# Tuning a nanobody against a glycogen-binding domain protein

The target is an AMP-activated protein kinase glycogen-binding domain-containing protein from a Gemmatimonadota bacterium.

Target sequence: MRNPTPRRPPTWDPVQRGRAPAAADGEATLAPQIEIRPAGDRGVRLLVRAPGASSVELAADFTDWHPVMLERVMEEGAWQLLLPVASGLHRLNVRIDGGKWIAPAGTTRSADEFGSEVGIVAVP

Starting nanobody, numbered sequentially along the chain: DVQLQESGGGLVQAGGSLRLSCAASGSISSFVLMGWWRQAPGKEREFVARITKYGRTTLADSVKGRFTISIDSAENTLALQMNRLKPEDTAVYYCFAVLRRTYWGQGTQVTVSS

Here is the predicted structure of the unmutated complex.
């Protein structure tokens, strides 16, 4: 029994490089963006901006790559998850409206051995 | 709404054991992810352990081999078995559970005397 590195979900949810819906050359302004904000004693606040989305999911090393549904917040197009995350580098993907798993804007992107992209974030 | 309540904390000598429990007001099997976080006075919080609804566990390196995390479906509780405790394990231990948001308990104090 052996898993390839990096630790990624099976190919059932491959991340495709390329095009968010309605994406153009300015993909950073049209693609979902993620920010990591401190949340005091409760860990970090993961904020994803995805205008027009009906659902946002996150899968990450700190969720053992299980999808977690984000909560819509009152800001237009904003979604959040508040949870404990250890300091250091972490790998994640997001999925909009049940689509493909992508590396969101605001991350350092890294391709795995299968060509799928993962987003790398630093948690303080 | 979900409520989480920790129990089982207390004072123990180094080398001893404690078992923490986290009771949930709703079905614990509905959560995607559950776990334990701790914070010592004047220090940053740190991850201790987590378990998924399918039983996959992850422990922090500092507690690996000494702590075990589990779900007791019959008792509807999340448990943290802590063995070979060290003074460095002294902290408030918080239970957390994730579904659409993260729910937190109020914490239970663990004090390990040398």
């Amino acid at each position: 029994m052996r898993n390839p590195t990096p630790r990624r979900p099976p190919t059932w949810d491959p991340v495709q490089r390329g095009r968010a819906p309605a994406a153009a050359d300015g993909e950073a302004t049209l693609a979902p963006q993620i920010e990591i904000r401190p949340a005091g004693d409760r860990g970090v606040r993961l904020l994803v901006r995805a205008p027009g989305a009906s659902s946002v999911e996150l899968a990450a090393d700190f969720t053992d790559w299980h999808p977690v549904m984000l909560e819509r917040v009152m800001e237009e197009g904003a979604w959040q998850l508040l949870l404990p995350v250890a300091s250091g580098l972490h790998r994640l993907n997001v999925r909009i409206d049940g689509g493909k798993w992508i590396a969101p804007a605001g991350t350092t992107r890294s391709a795995d051995e299968f060509g799928s992209e993962v987003g790398i974030v630093a948690v303080p | 709404d979900v409520q989480l309540q920790e129990s089982g904390g207390g004072l123990v000598q180094a080398g001893g054991s404690l078992r923490l429990s986290c009771a949930a007001s709703g079905s614990i099997s509905s959560f995607v992810l559950m776990g334990w976080w701790r914070q010592a006075p004047g220090k940053e919080r740190e991850f201790v352990a987590r378990i998924t609804k399918y039983g996959r566990t992850t422990l922090a390196d500092s507690v690996k081999g000494r702590f075990t995390i589990s779900i007791d479906s019959a008792e509807n509780t999340l448990a943290l078995q802590m063995n070979r405790l060290k003074p460095e394990d002294t902290a408030v231990y918080y239970c957390f559970a994730v579904l659409r948001r993260t729910y937190w308990g109020q914490g239970t104090q663990v004090t390990v005397s040398s």

All structures and mutation effects here are computed by a model, not measured.

## 1. Arg50 to Tyr, Phe96 to Ile, Arg101 to Leu

The nanobody's Arg50, in CDR2, hydrogen bonds to the backbone of target Asp61 and Phe62 and forms a salt bridge with target Asp64. In CDR3, Phe96 rests on target Pro84, while Arg101 grazes target Glu71 and Leu81.

The combination is computed to be unfavorable, and the model cannot place it reliably. Tyrosine cannot reproduce arginine's charge pairing, but any of the three mutations could be responsible.

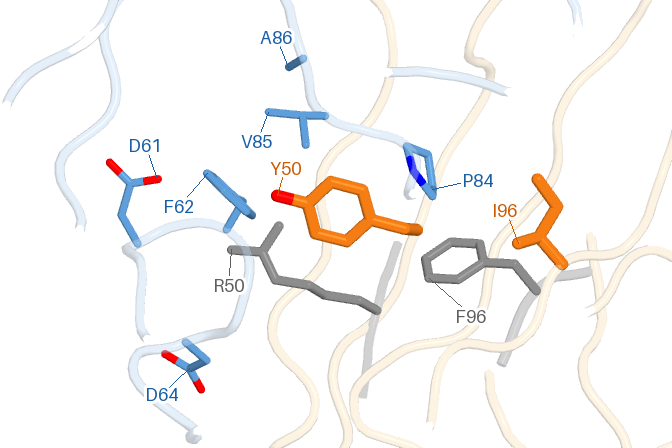
Arg50 to Tyr and Phe96 to Ile near target Asp61, Phe62, Asp64 and Pro84, with old side chains gray, new ones orange and the target blue. Throughout, dashed lines are the polar contacts of just the one model drawn; some don't hold up in repeat predictions, and the text doesn't count them.

## 2. Arg50 to Phe, Thr52 to Ile, Arg56 to Ala

All three sit in CDR2. Arg50 grips the target's Asp61–Asp64 loop, Thr52 lies against target Asp64 and His66, and Arg56 is near the like-charged target Arg7.

This design is less likely to bind, by the model, and has no clear placement. Losing polar partners for an acidic loop may outweigh any relief from repulsion.

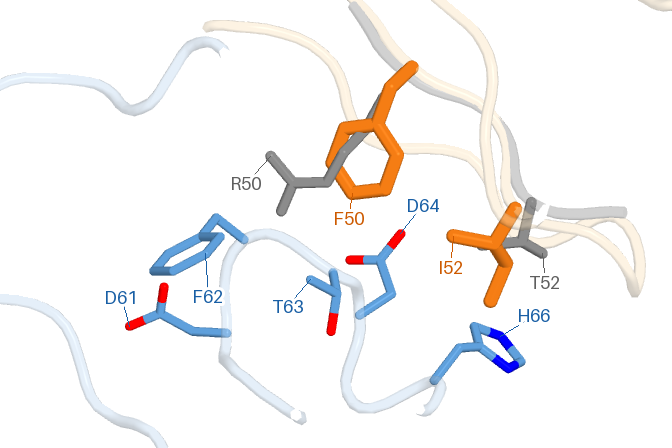
Arg50 to Phe and Thr52 to Ile, overlaid on the parent's pose beside target Asp61 through Asp64 and His66.

## 3. Val98 to Tyr

Val98, in CDR3, only brushes target Val68 and Leu81.

The mutation is predicted to destabilize the complex, leaving its geometry uncertain. There may be too little room for an aromatic ring.

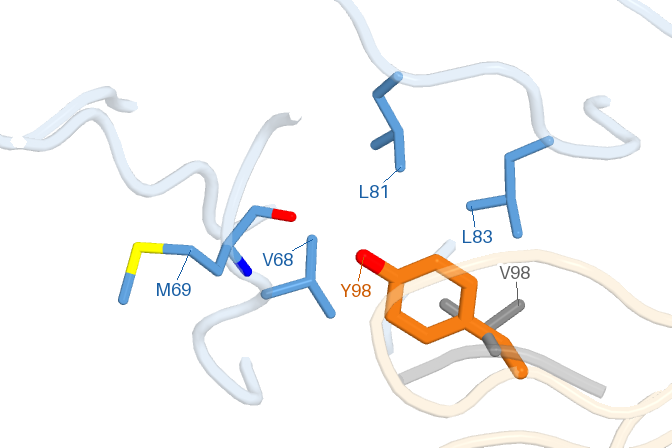
Val98 to Tyr with target Val68, Met69, Leu81 and Leu83.

## 4. Thr58 to Glu

Thr58, in CDR2, hydrogen bonds to target Asp64.

Glutamate is expected to enhance affinity greatly, and this design becomes the parent. Glu58 itself only skims target Ala86 and His90, but the framework contacts shift. The nanobody's Phe47 gains target Pro84 and Val85, its Trp37 trades target Val85 for Gly43, and its Arg45 loses backbone hydrogen bonds to target Gly40 and Gly43. The benefit probably comes from this reseating, perhaps because a carboxylate disfavors the old position beside target Asp64.

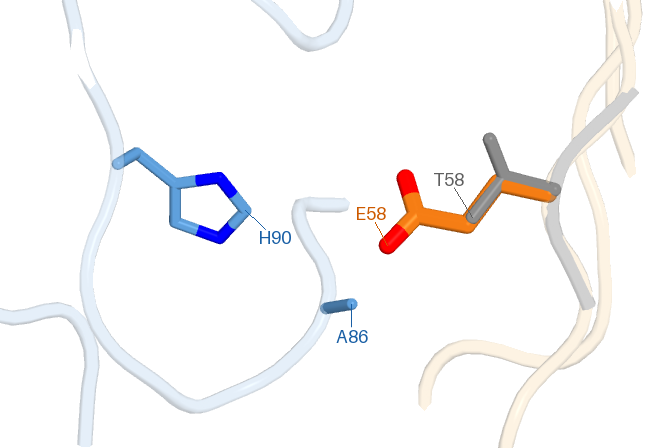
Thr58 to Glu near target Ala86 and His90, with the earlier nanobody overlaid on the new pose.

## 5. Lys53 to Ser, Glu58 to Phe, Arg100 to Val

In the new parent, Lys53 leans on target His66, Glu58 has its light contacts, and CDR3's Arg100 lies along target Met69.

The set is predicted to be strongly deleterious, with no dependable binding mode. It removes the helpful glutamate and shortens two contacting side chains, so the cause cannot be singled out.

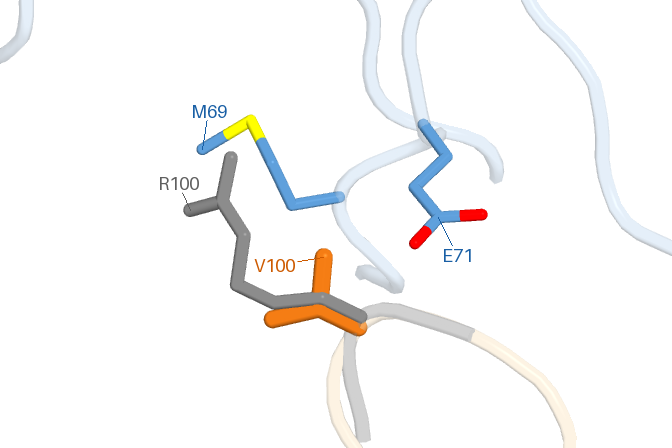
Arg100 to Val, overlaid on the parent's pose near target Met69 and Glu71.

## 6. Arg56 to Thr, Phe96 to Val, Arg101 to Asn

Arg56 now touches target Asp64, Phe96 covers target Pro84, and Arg101 forms a salt bridge with target Glu71.

By the model, binding becomes far less likely, and no convincing complex emerges. Two positive charges leave acidic neighbors and the proline loses an aromatic partner, all plausible costs.

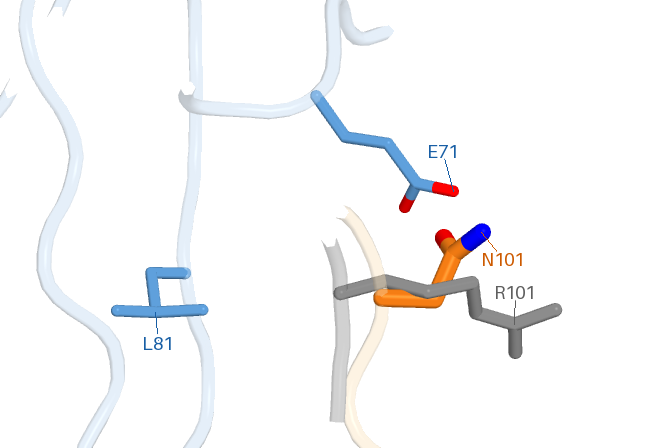
Arg101 to Asn, overlaid on the parent's pose near target Glu71 and Leu81.

## 7. Thr52 to Arg

Thr52 nestles against target Thr63 and Asp64.

Arginine is computed to be highly unfavorable, and the docking becomes uncertain. Its charge would suit the aspartate, so size is the likelier problem.

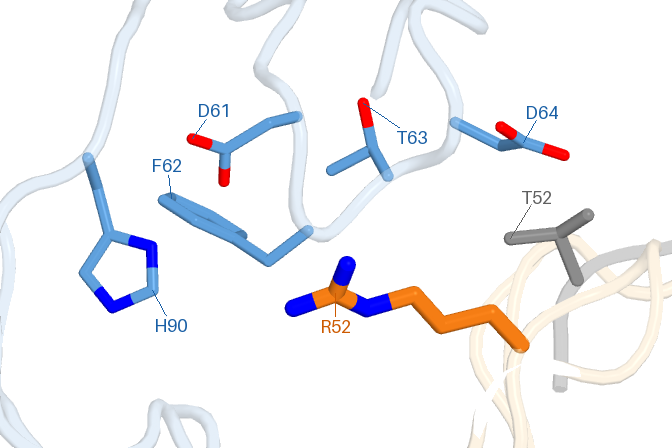
Thr52 to Arg with target Asp61 through Asp64 and His90.

## 8. Phe96 to His, Leu99 to Met, Arg101 to Leu

Within CDR3, Phe96 sits on target Pro84, Leu99 grazes target Val68 and Met69, and Arg101 pairs with target Glu71.

A large drop in affinity is expected, and the model settles on no trustworthy arrangement. The lost salt bridge and the smaller, more polar ring at position 96 are both suspects.

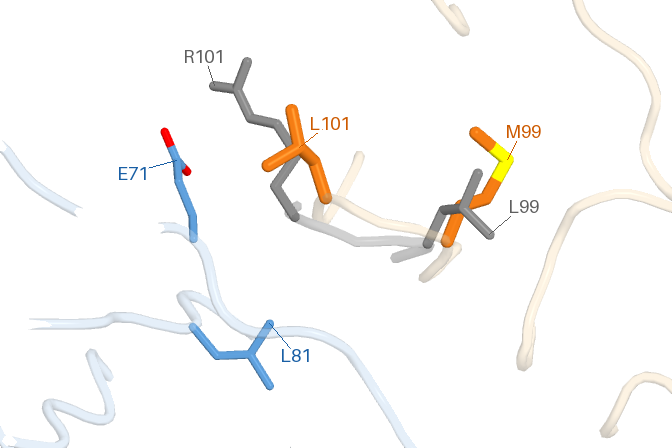
Arg101 to Leu and Leu99 to Met with target Glu71 and Leu81.

## 9. Gly55 to Glu

Gly55, in CDR2, makes no consistent contact with the target.

The change is predicted to be beneficial and joins Glu58 in the parent. Glu55 finds no lasting partner either, so contacts do not explain the gain. An effect on loop shape or long-range electrostatics is possible.

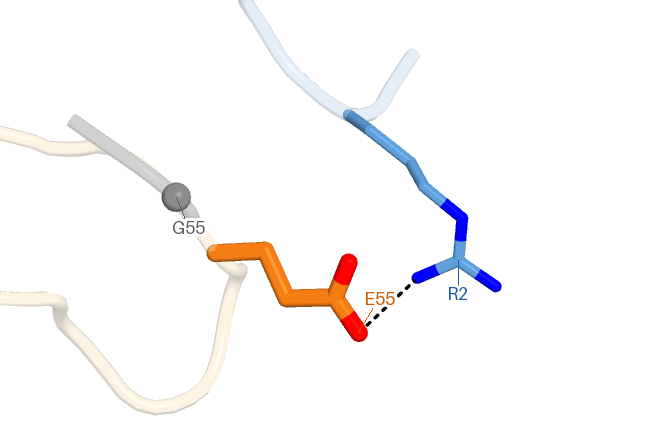
Gly55 to Glu with target Arg2.

## 10. Leu33 to Ile

Leu33, in CDR1, presses against target Thr63.

This mutation is expected to reduce affinity, so the parent keeps leucine. Ile33 touches the same threonine, and the contacts offer no clear reason for the loss.

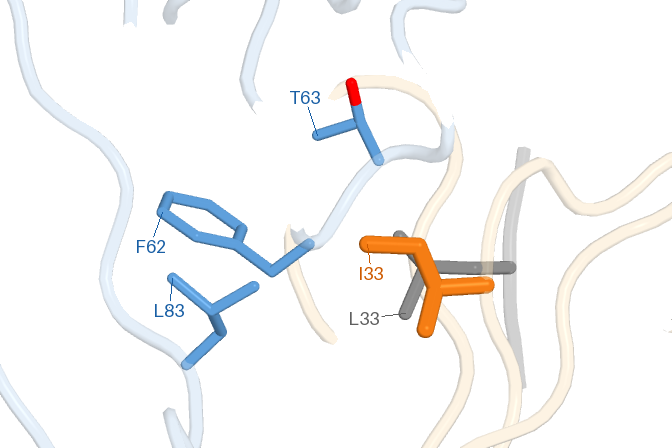
Leu33 to Ile with target Phe62, Thr63 and Leu83.

## 11. Leu33 to Lys

The same leucine beside target Thr63 now becomes a charged residue.

Lysine is predicted to destabilize the complex severely, and no reliable placement remains. Burying a charge near target Phe62 and Leu83 is probably costly.

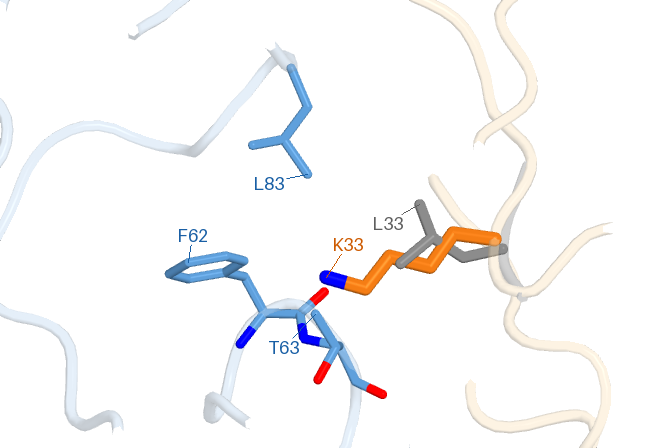
Leu33 to Lys, overlaid on the parent's pose near target Phe62, Thr63 and Leu83.

## 12. Arg50 to Phe, Val98 to Ile, Leu99 to Ile

Arg50 lies against target Phe62 and hydrogen bonds to its backbone. Val98 meets target Leu83, and Leu99 brushes target Val68 and Met69.

The trio is computed to be unfavorable. The nanobody docks differently, with Phe50 on target Pro84, Ile98 against target Val68 and Leu83, and Ile99 just reaching target Pro67 and Val68. These hydrophobic contacts apparently fail to compensate for leaving the earlier arrangement.

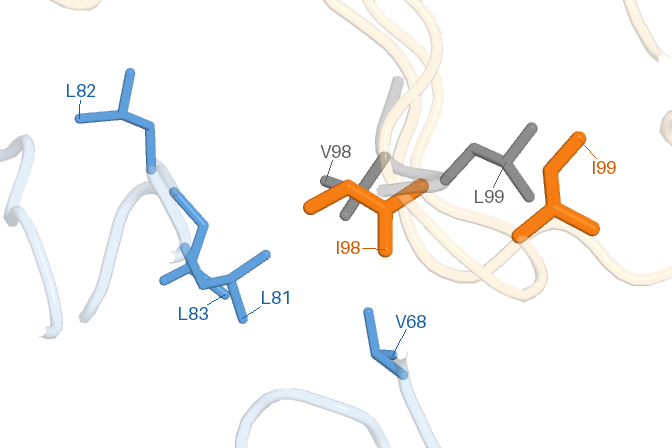
Val98 to Ile and Leu99 to Ile with target Val68, Leu81, Leu82 and Leu83.

## 13. Lys53 to Arg

In the current parent, Lys53 makes only glancing contact with target His66.

The swap is predicted to be neutral and is not kept. Arg53 has no stable partner, suggesting that either basic side chain can sit at this edge.

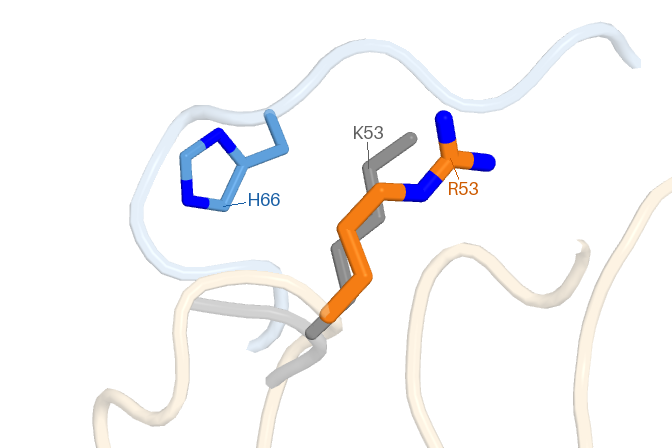
Lys53 to Arg with target His66.

## 14. Lys53 to Arg, Val98 to Thr, Leu99 to Lys

Lys53 skims target His66, Val98 contacts target Leu83, and Leu99 lies loosely by target Val68 and Met69.

Expected affinity hardly moves, and the parent stays. Arg53 is again unengaged, Thr98 grazes target Leu81 and Leu83, and Lys99 keeps leucine's faint contacts. The nanobody's Leu33 also picks up target Leu83, and its Arg100 reaches target Glu71. Position 99 seems exposed enough to carry a charge.

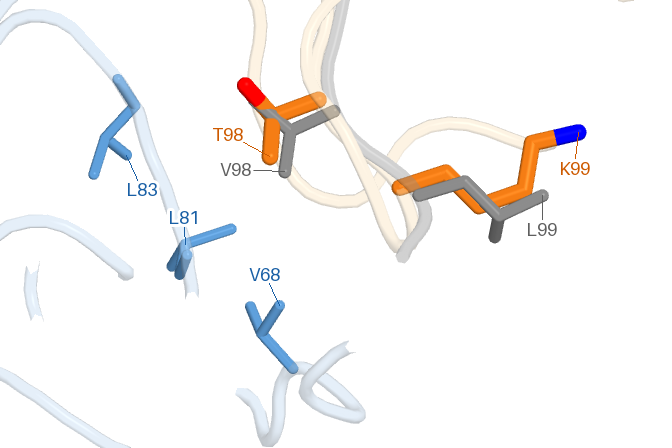
Val98 to Thr and Leu99 to Lys with target Val68, Leu81 and Leu83.

## 15. Val98 to Thr

Here Val98, which rests on target Leu83, changes alone.

By the model, binding is about as likely as before, so the parent is unchanged. Thr98 only brushes target Leu81 and Leu83, implying that valine's closer packing adds little.

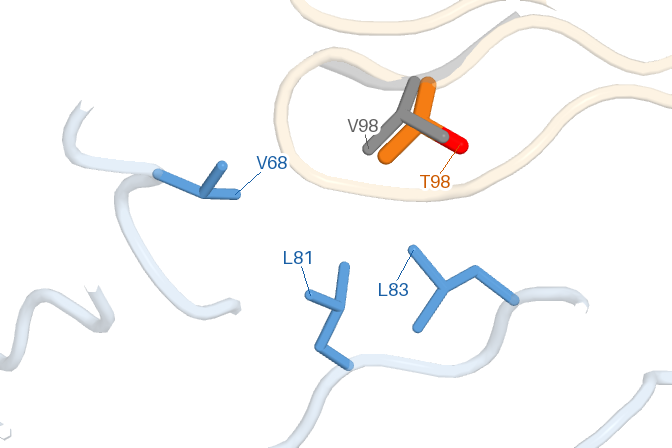
Val98 to Thr with target Val68, Leu81 and Leu83.

## 16. Leu33 to Ile, Val98 to Thr, Leu99 to Lys

Leu33 touches target Thr63, Val98 touches target Leu83, and Leu99 grazes target Val68 and Met69.

Together the mutations are predicted to stabilize the complex, and all three enter the parent. Ile33 reaches both target Phe62 and Thr63, while Thr98 and Lys99 make only light contact. In CDR2, Thr52 gains a hydrogen bond to target Asp64, and Tyr54 lies against that aspartate and hydrogen bonds to target His66. Arg50 loses its hydrogen bond to the target Phe62 backbone.

Ile33 alone was predicted to be deleterious and Thr98 alone neutral, so the gain seems to depend on the combination, perhaps through a better seating of CDR2.

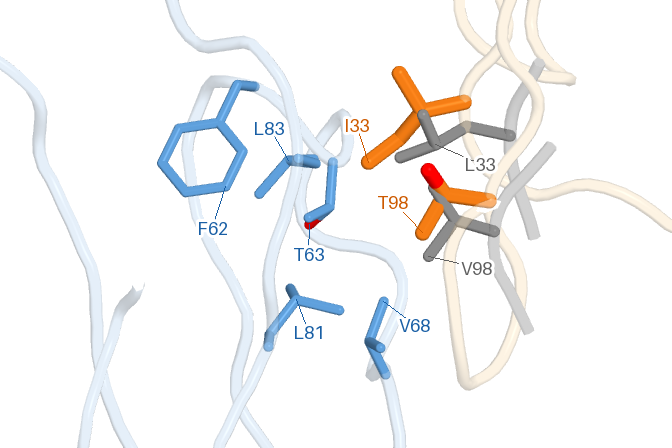
Leu33 to Ile and Val98 to Thr with target Phe62, Thr63, Val68, Leu81 and Leu83.

## 17. Phe96 to Gly

Phe96 still lies against target Pro84.

Removing its side chain is computed to be very unfavorable, and the model no longer places the nanobody with confidence. Aromatic rings pack well on proline, and glycine likely leaves a gap while loosening the base of CDR3.

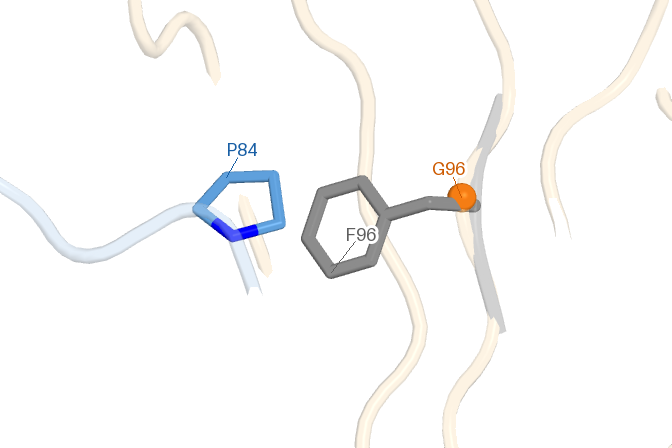
Phe96 to Gly, overlaid on the parent's pose at target Pro84.

## What this target wants

Design 16 is the overall best, carrying Leu33 to Ile, Gly55 to Glu, Thr58 to Glu, Val98 to Thr and Leu99 to Lys. The model is confident in its interface and finds it far more likely to bind than the starting nanobody.

Final sequence: DVQLQESGGGLVQAGGSLRLSCAASGSISSFVIMGWWRQAPGKEREFVARITKYERTELADSVKGRFTISIDSAENTLALQMNRLKPEDTAVYYCFATKRRTYWGQGTQVTVSS

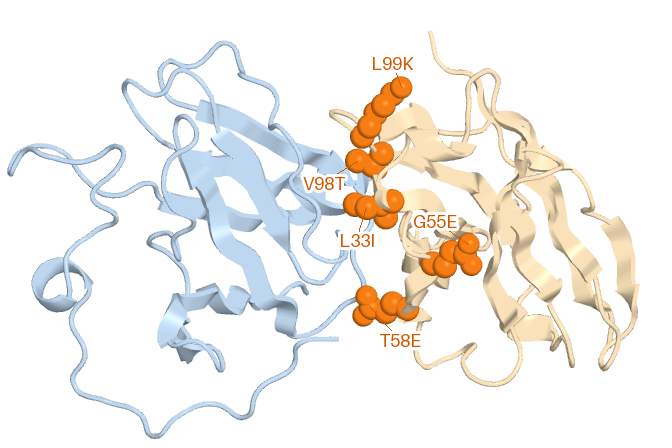
The final complex, with the target pale blue, the nanobody pale orange and the mutated side chains as orange spheres.

The predictions favor aromatic cover for target Pro84, supplied by the nanobody's Trp37, Phe47, Phe96 and Trp104. Only Phe96 was varied, and every design replacing it fared worse.

At the target's Phe62–His66 loop, they favor hydrophobic Val32 and Ile33, the latter alongside Thr98 and Lys99. Polar CDR2 residues complete the fit: small Thr52 hydrogen bonds to target Asp64, Arg56 forms a salt bridge with it, and Tyr54 hydrogen bonds to target His66. Elsewhere, the nanobody's Arg45 pairs with target Asp41, while its Arg100 and Thr102 hydrogen bond to the backbone of target Leu70 and Leu82, respectively. Glutamates at nanobody positions 55 and 58 are predicted to help despite little direct contact.

The predictions argue against lysine at 33, arginine at 52, tyrosine at 98 and glycine at 96. Arg50 and Arg101 also look worth keeping, although they were only replaced alongside other mutations.